Designing a nanobody against Streptomyces Cas2

The most distinctive residue at this site is an isoleucine in a β-strand of the target, which offers a binder both a greasy side chain and a backbone to hydrogen-bond with. The target is the CRISPR-associated endonuclease Cas2 from an unclassified Streptomyces. All structures and outcomes here come from a structural model, so they are plausible predictions that nobody has verified by experiment.

Target sequence: MDLLLTYDVDTTSAKGARRLRRVAKLCEGYGLRVQKSVFEIVTDEADLLRLLARIDDIIDAERDSIRIYRLPHNGLADVQTLGIAQVQSHRDDLVL

Starting nanobody: QVQLQESGGGLEQAGDSLRLSCAASGLTSSNNGGGWFRQAPGKEREFVAYISWDGDSIYYTNSVKGRFTISRDNAKNTVYLQMNSLKPEDTAVYYCARIRFPLIGGGWEVRFYWGQGTQVTVSS

Predicted structure:
């Protein structure tokens, strides 16, 4: 399934800045970072639940938030951009 | 206030079975998934199983497929984990979770509610 995962981490403290770095590093193992706090992820439901539980262990639920947008099938292939943006396909050029 | 009560943990022999239960209060059954996670000493908490509020979607981590069964009884607001063919590597603290995905502004906000954990120990 194709997802956008976004987070808003409160970085007004050093502990908050560390949480942000840990969330970003964790998400880099699952998908493509397309904005500072936005990841494009192609995964199954079990891996998504694993990722979300690991993020929940990092964040402060009173200060931080996580949002998920489920996209249509292949929805990541039709991204439109303005400015200097780079779009990387998650499914292109697989050599079997 | 959401409260989760786990029960059913204990000491078992390899090959035995055990059933965990997780009763919830302060949360209706119709707006949350039920999950089980586990944490072995020195390791991060890992996903074990998930069941949607209506029971139509069920997921397992690969190491428990075919051995563990998640189910729910919405009348009792309870989620179960039947653990068959136990192995020593199943030894962990098992945490139940209720997971809400409220749709806000076209996106899902993820909310976790956690139990306190129940110890499962499997000896060889």
């Amino acid at each position: 399934m194709d997802l956008l995962l976004t987070y808003d981490v409160d970085t007004t403290s050093a502990k908050g800045a560390r949480r942000l770095r840990r969330v970003a590093k964790l998400c880099e193992g699952y998908g493509l970072r397309v904005q500072k706090s936005v990841f494009e992820i192609v995964t199954d439901e079990a891996d998504l639940l694993r990722l979300l539980a690991r993020i929940d262990d990092i964040i402060d639920a009173e200060r931080d938030s996580i949002r998920i947008y489920r996209l249509p099938h292949n929805g990541l292939a039709d991204v439109q951009t303005l400015g200097i943006a780079q779009v990387q396909s998650h499914r292109d050029d697989l050599v079997l | 206030q959401v409260q989760l009560q786990e029960s059913g943990g204990g000491l078992e022999q390899a090959g035995d079975s055990l059933r965990l239960s997780c009763a919830a209060s302060g949360l209706t059954s119709s707006n949350n998934g039920g999950g089980w996670f586990r944490q072995a000493p020195g390791k991060e908490r890992e996903f074990v199983a998930y069941i949607s509020w209506d029971g139509d979607s069920i997921y397992y981590t690969n190491s428990v497929k075919g051995r563990f069964t998640i189910s729910r009884d919405n009348a009792k607001n309870t989620v179960y984990l039947q653990m068959n063919s136990l192995k020593p590597e199943d030894t962990a603290v098992y945490y139940c979770a209720r997971i809400r995905f409220p749709l806000i502004g076209g996106g899902w906000e993820v909310r976790f509610y956690w139990g306190q954990g129940t110890q499962v120990t499997v000896s060889s």

Numbering runs sequentially along each chain, without an antibody scheme. That isoleucine is Cas2 I68, and the binder's CDR3 runs along its strand, while CDR2 and the framework cover a helix carrying Cas2 L49, L52 and A53. Mutations are always in the binder, and each mutant is compared with the parent sequence, meaning the best design so far.

The first mutant combines Y50M in CDR2 with I104K in CDR3. Y50 rests against Cas2 L49, while I104 has no steady contact. Predicted affinity is far lower, and the model cannot place the binder with confidence. Losing the aromatic ring or adding a charge could each be responsible.

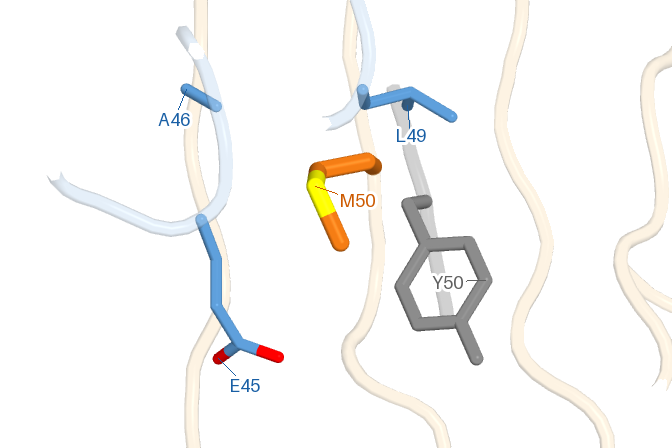
Y50M near Cas2 E45, A46 and L49, with the old side chain gray, the new one orange and target residues blue. Throughout, dashed lines are the polar contacts of just the one model drawn; the text goes by what most predictions agree on, which may be fewer bonds.

W108K and E109W change neighbors in CDR3. W108 makes a backbone-to-backbone hydrogen bond with Cas2 I68, and E109 lies against Cas2 R67 in a salt bridge. The pair ranks far worse, with no reliable pose. It removes an acid and adds a base beside a strand bearing arginines, which may be a poor electrostatic match.

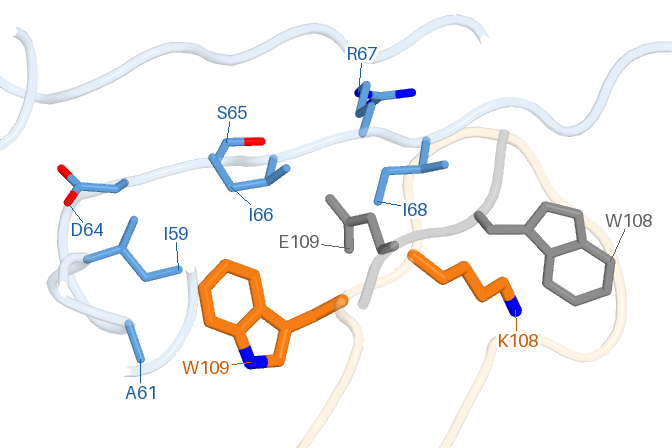
W108K and E109W with the Cas2 stretch from D64 to I68.

Next come G105R and W108Y, replacing a CDR3 glycine without steady contacts and the tryptophan bonded to Cas2 I68. This mutant is expected to be a weaker binder. Its pose is uncertain, so the contacts offer no explanation and neither mutation can be singled out.

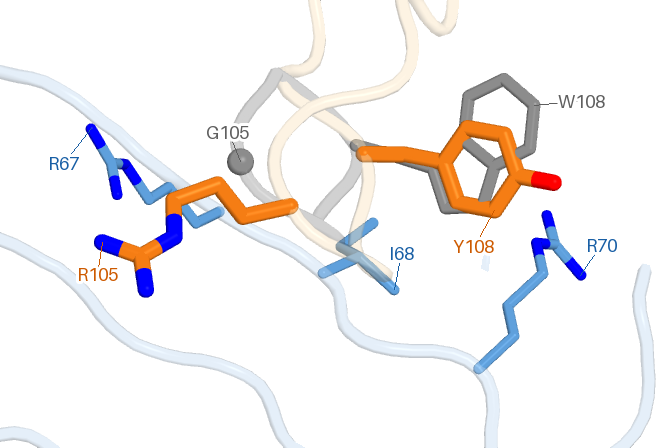
G105R and W108Y beside Cas2 R67, I68 and R70.

Y50G with I104V again changes the tyrosine on Cas2 L49 and the isoleucine that lacks a steady partner. The result is a large predicted loss, without a dependable pose. Glycine leaves no side chain to cover the leucine, making Y50G the likelier cause, though it is not tested alone.

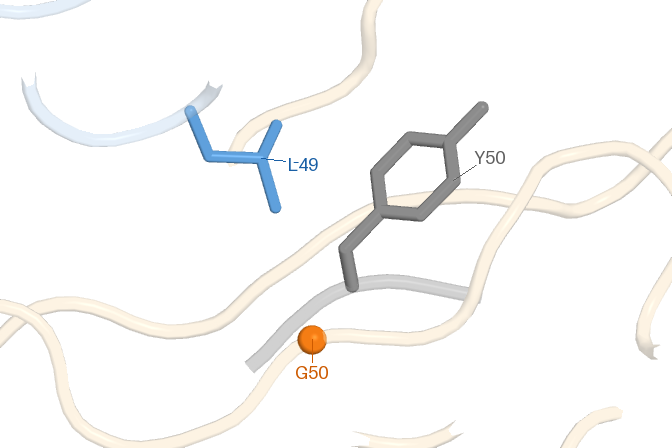
Y50G next to Cas2 L49.

P102N replaces a CDR3 proline that has no lasting contact with the target. The mutant is predicted to bind more tightly and becomes the parent sequence. The asparagine makes no steady contact either, so the benefit is presumably indirect. Proline restricts the backbone, and removing it may let the loop settle against Cas2.

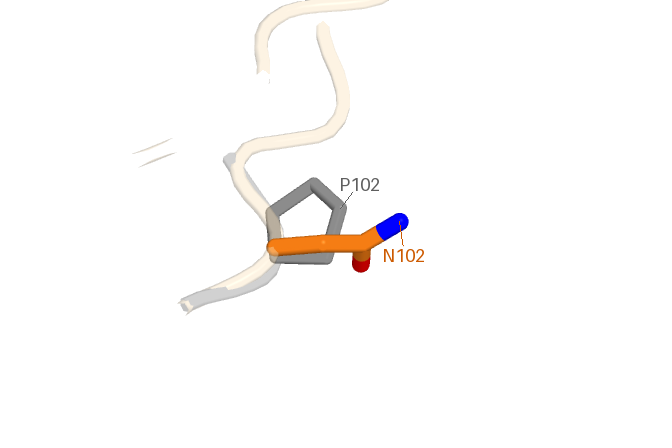
P102N, with no target residue close enough to draw.

In this parent sequence, I104 leans on Cas2 R67 and hydrogen-bonds to it through the backbone. I104G strips off the side chain and ranks worse. The hydrogen bond survives but the packing goes, suggesting that some bulk here helps, either by touching the arginine or by keeping the loop less floppy.

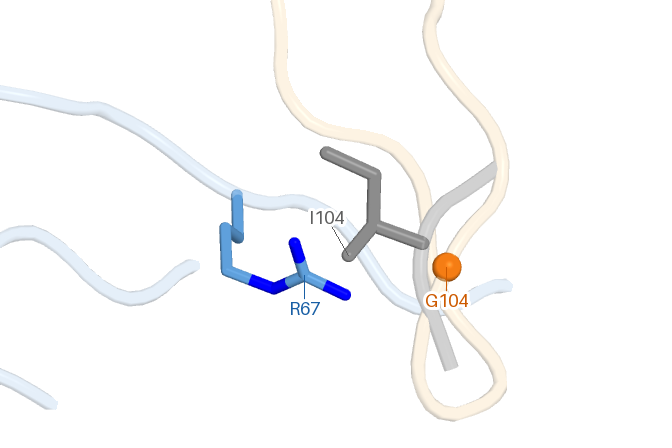
I104G beside Cas2 R67.

W53Y and W108E replace two tryptophans, one in CDR2 without steady contacts and one paired with the backbone of Cas2 I68. Predicted affinity is higher, and both mutations join P102N in the parent sequence. E108 keeps the backbone bond and adds a salt bridge to Cas2 R70, while binder R111 gains one with Cas2 E62. Y53 still has no steady partner. The new charge pairs are an attractive explanation, but the two mutations are never separated.

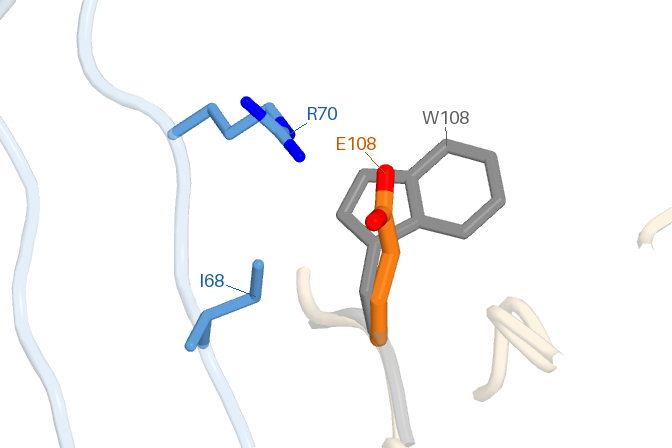
W108E with Cas2 I68 and R70.

F101W enlarges a CDR3 ring that now sits against Cas2 I68. It is predicted to bind more weakly. The tryptophan contacts Cas2 M1, L3, L48 and R70 instead, and the pose shifts. Binder Y50 gains a hydrogen bond to Cas2 E45, but binder E44 loses its salt bridge to Cas2 R54, and binder F47 and Y59 lose helix contacts. The larger ring seems to find room at the expense of the fit elsewhere.

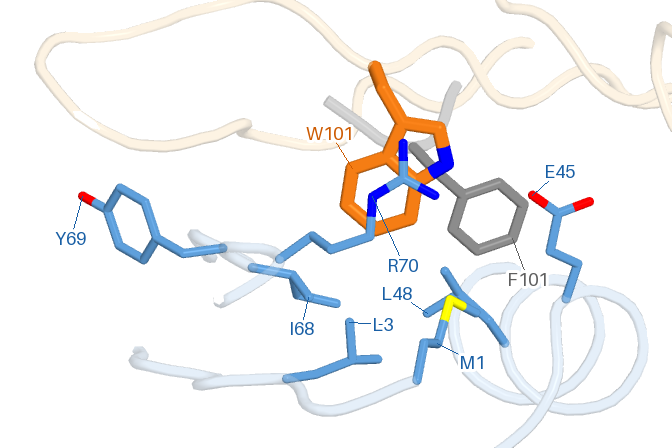
F101W, with the old binder laid onto the new pose, among Cas2 M1, L3, L48, I68 and R70.

I104V trims a residue whose steady contact is now just its backbone bond to Cas2 R67. Predicted affinity is about the same, so the parent sequence keeps isoleucine. Valine holds the bond and touches the arginine. Unlike glycine, it is β-branched and hydrophobic, which is apparently enough.

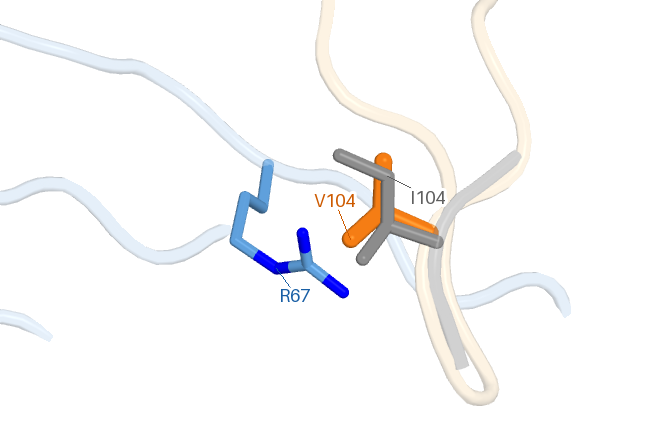
I104V beside Cas2 R67.

F101W and I104V are then combined, altering the contacts with Cas2 I68 and R67 together. The mutant ranks worse. W101 again reaches Cas2 M1, L3, L48 and R70 in a shifted pose, V104 moves to Cas2 Y69, and the framework salt bridges to Cas2 R54 and D57 both disappear. Given the single mutants, the tryptophan is the probable cause.

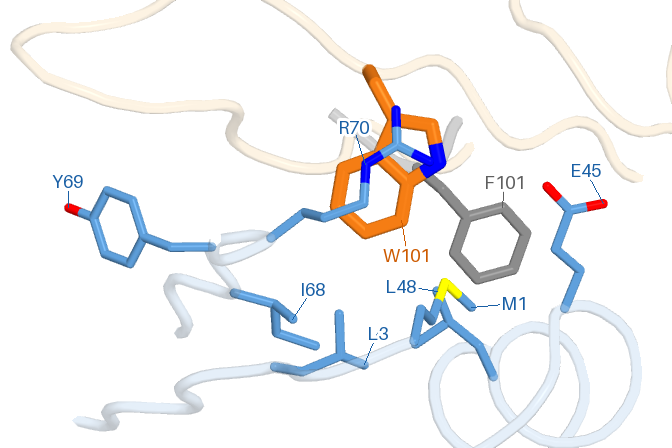
F101W near Cas2 M1, L3, L48, I68 and R70, with the old binder superposed on the new pose.

E109R reverses the charge of a residue that now only grazes Cas2 S65, I66 and R67. This is a predicted loss. The arginine brushes the same residues and Cas2 D64 without forming a salt bridge. Such light contacts explain little, although a positive charge near Cas2 R67 is plausibly less welcome than a negative one.

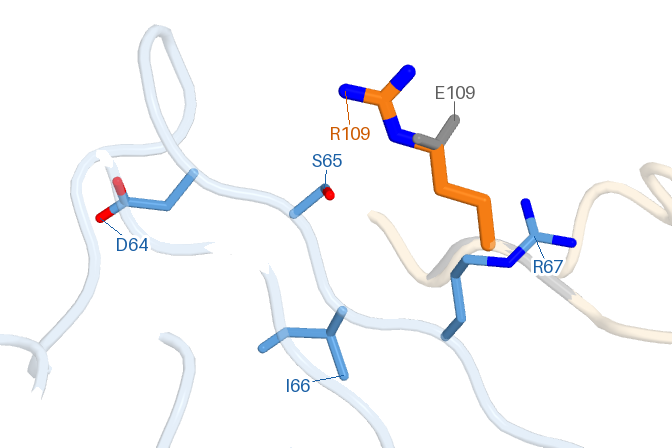
E109R alongside Cas2 D64, S65, I66 and R67.

F101R and G106K put bases in place of the ring on Cas2 I68 and a glycine that just skims Cas2 Y69. The mutant is expected to be a much weaker binder. R101 forms a salt bridge with Cas2 E45 but sits close to the like-charged Cas2 R70. K106 lies against the tyrosine, and binder V110 loses touch with Cas2 L52. The new salt bridge probably cannot pay for repulsion and lost hydrophobic packing, though the lysine may share the blame.

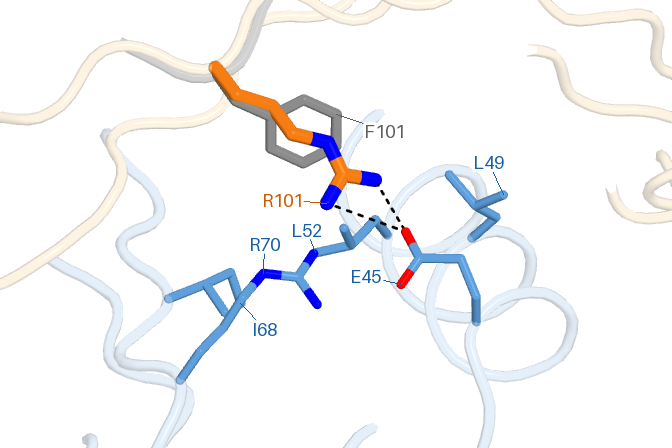
F101R among Cas2 E45, L49, L52, I68 and R70.

V110H changes a CDR3 valine that nestles against Cas2 L52 and I68 and pairs with the backbone of Cas2 I66. It ranks far worse. Histidine retains only the leucine contact, and binder F101 also comes off Cas2 I68. Binder I104, E108 and E109 pick up packing against the strand's arginines, evidently too little to compensate. A larger, polar ring seems to disrupt both the hydrophobic cluster and the strand pairing.

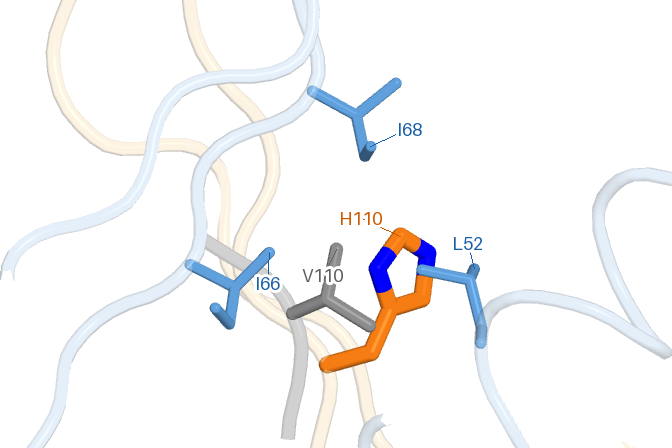
V110H with Cas2 L52, I66 and I68.

S57E, at a CDR2 serine without steady contacts, is paired with F101W at the ring on Cas2 I68. Predicted affinity is lower. E57 lands near Cas2 E45, acid against acid, and W101 contacts Cas2 M1, L48 and R70. Since F101W ranks worse by itself, any extra cost from the repulsion is unclear.

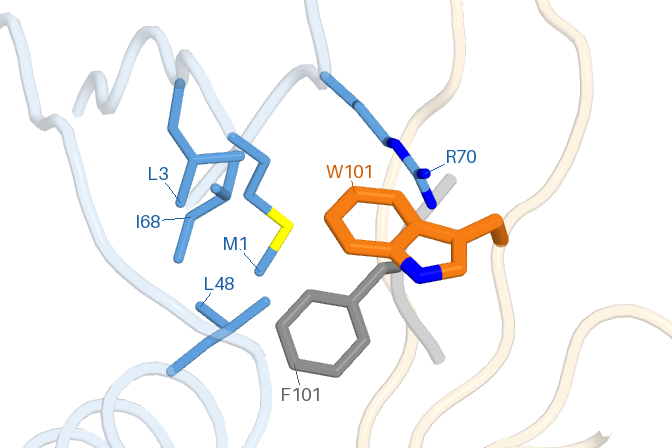
F101W near Cas2 M1, L3, L48, I68 and R70.

F101T swaps the same ring on Cas2 I68 for a small, polar side chain. It is predicted to bind far more weakly. Threonine makes no steady contact, probably because it is too short to reach. Together with the tryptophan result, this suggests a space that suits phenylalanine's size.

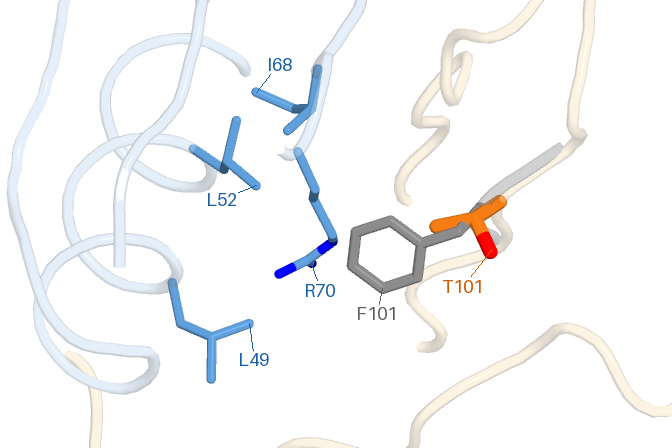
F101T with Cas2 L49, L52, I68 and R70.

Y59T and R111F change a CDR2 tyrosine lying on Cas2 E45 and a CDR3 arginine that touches Cas2 A61 and pairs with Cas2 E62. The ranking is essentially unchanged, and neither is kept. T59 touches Cas2 E45 and A46, while F111 has no steady partner. The salt bridge to Cas2 E62 may be dispensable, unless the threonine offsets its loss.

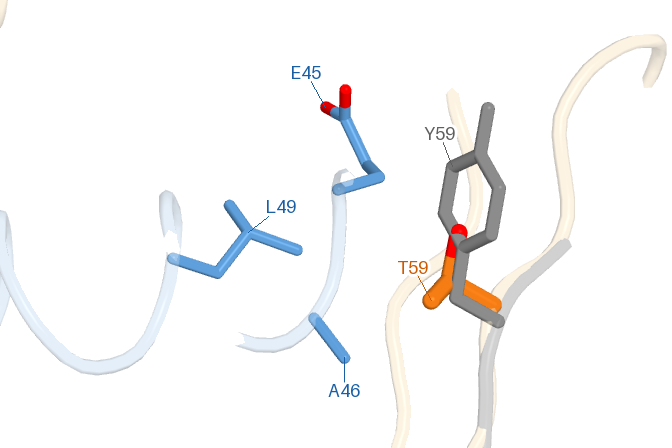
Y59T beside Cas2 E45, A46 and L49.

G107E adds an acid at a CDR3 glycine in glancing contact with Cas2 R67, I68 and Y69. A large predicted loss follows, and the model finds no convincing pose. The loop may need glycine's backbone freedom or lack room for a side chain here, even one that complements the nearby arginine.

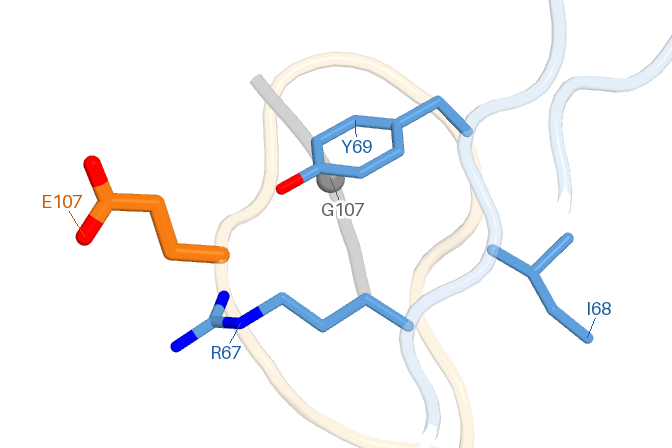
G107E next to Cas2 R67, I68 and Y69.

G106I changes the adjacent glycine, which lightly brushes Cas2 Y69. It ranks about level with the parent sequence and is not carried forward. Isoleucine settles against the tyrosine, and binder I104 gains contact with Cas2 R67. There appears to be room here, but the extra contacts bring no predicted gain.

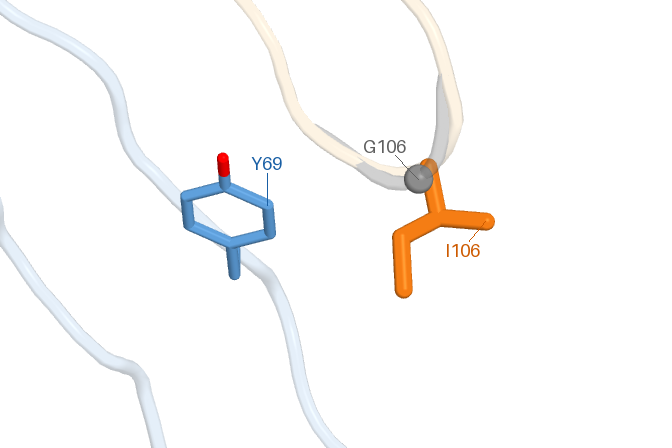
G106I beside Cas2 Y69.

F101I and F112W replace two CDR3 phenylalanines, the first on Cas2 I68 and the second across Cas2 L52, A53 and D56. Predicted affinity is much lower, and no trustworthy pose emerges. Shrinking one side chain while enlarging the other could spoil the hydrophobic fit, but their shares cannot be separated.

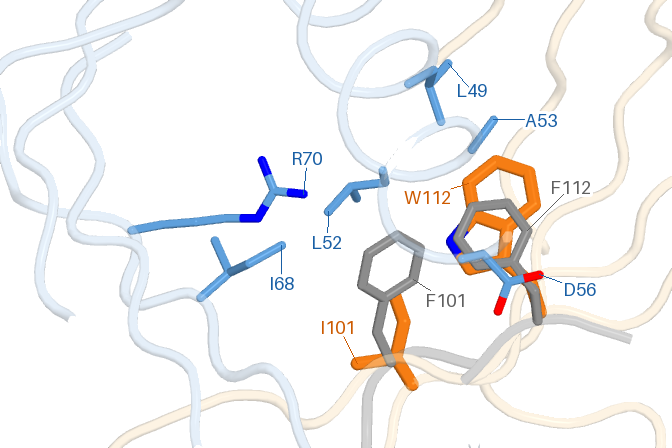
F101I and F112W among Cas2 L49, L52, A53, D56, I68 and R70.

The best design overall carries W53Y, P102N and W108E. It ranks far better than the starting nanobody, and its predicted interface is moderately confident.

Final nanobody: QVQLQESGGGLEQAGDSLRLSCAASGLTSSNNGGGWFRQAPGKEREFVAYISYDGDSIYYTNSVKGRFTISRDNAKNTVYLQMNSLKPEDTAVYYCARIRFNLIGGGEEVRFYWGQGTQVTVSS

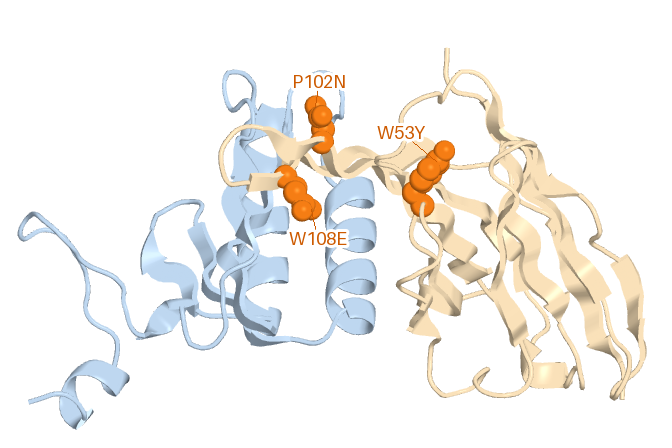
The whole final complex, with Cas2 pale blue, the binder pale orange and side chains that differ from the start as orange spheres.

The predictions favor a CDR3 that pairs with the Cas2 strand through the backbone at binder positions 108 and 110 and covers the hydrophobic patch at Cas2 L52 and I68. That calls for a compact, nonpolar valine at 110 and phenylalanine at 101. Binder F112, F37, F47, Y50 and W114 lay aromatic rings along the helix, although none is tested alone. Around this core, the model favors complementary charges, with binder E108 facing Cas2 R70 and framework E44 and R45 facing Cas2 R54 and D57. Within the loop it prefers asparagine to proline at 102, isoleucine or valine at 104, and glycine at 107.

The changes to avoid, on these predictions, are a larger or smaller residue at 101, a bulky polar one at 110, glycine at 104, glutamate at 107, and probably positive charge facing Cas2 R67 or R70. Added contacts are no guarantee of higher predicted affinity, especially when they displace the existing packing on Cas2 I68.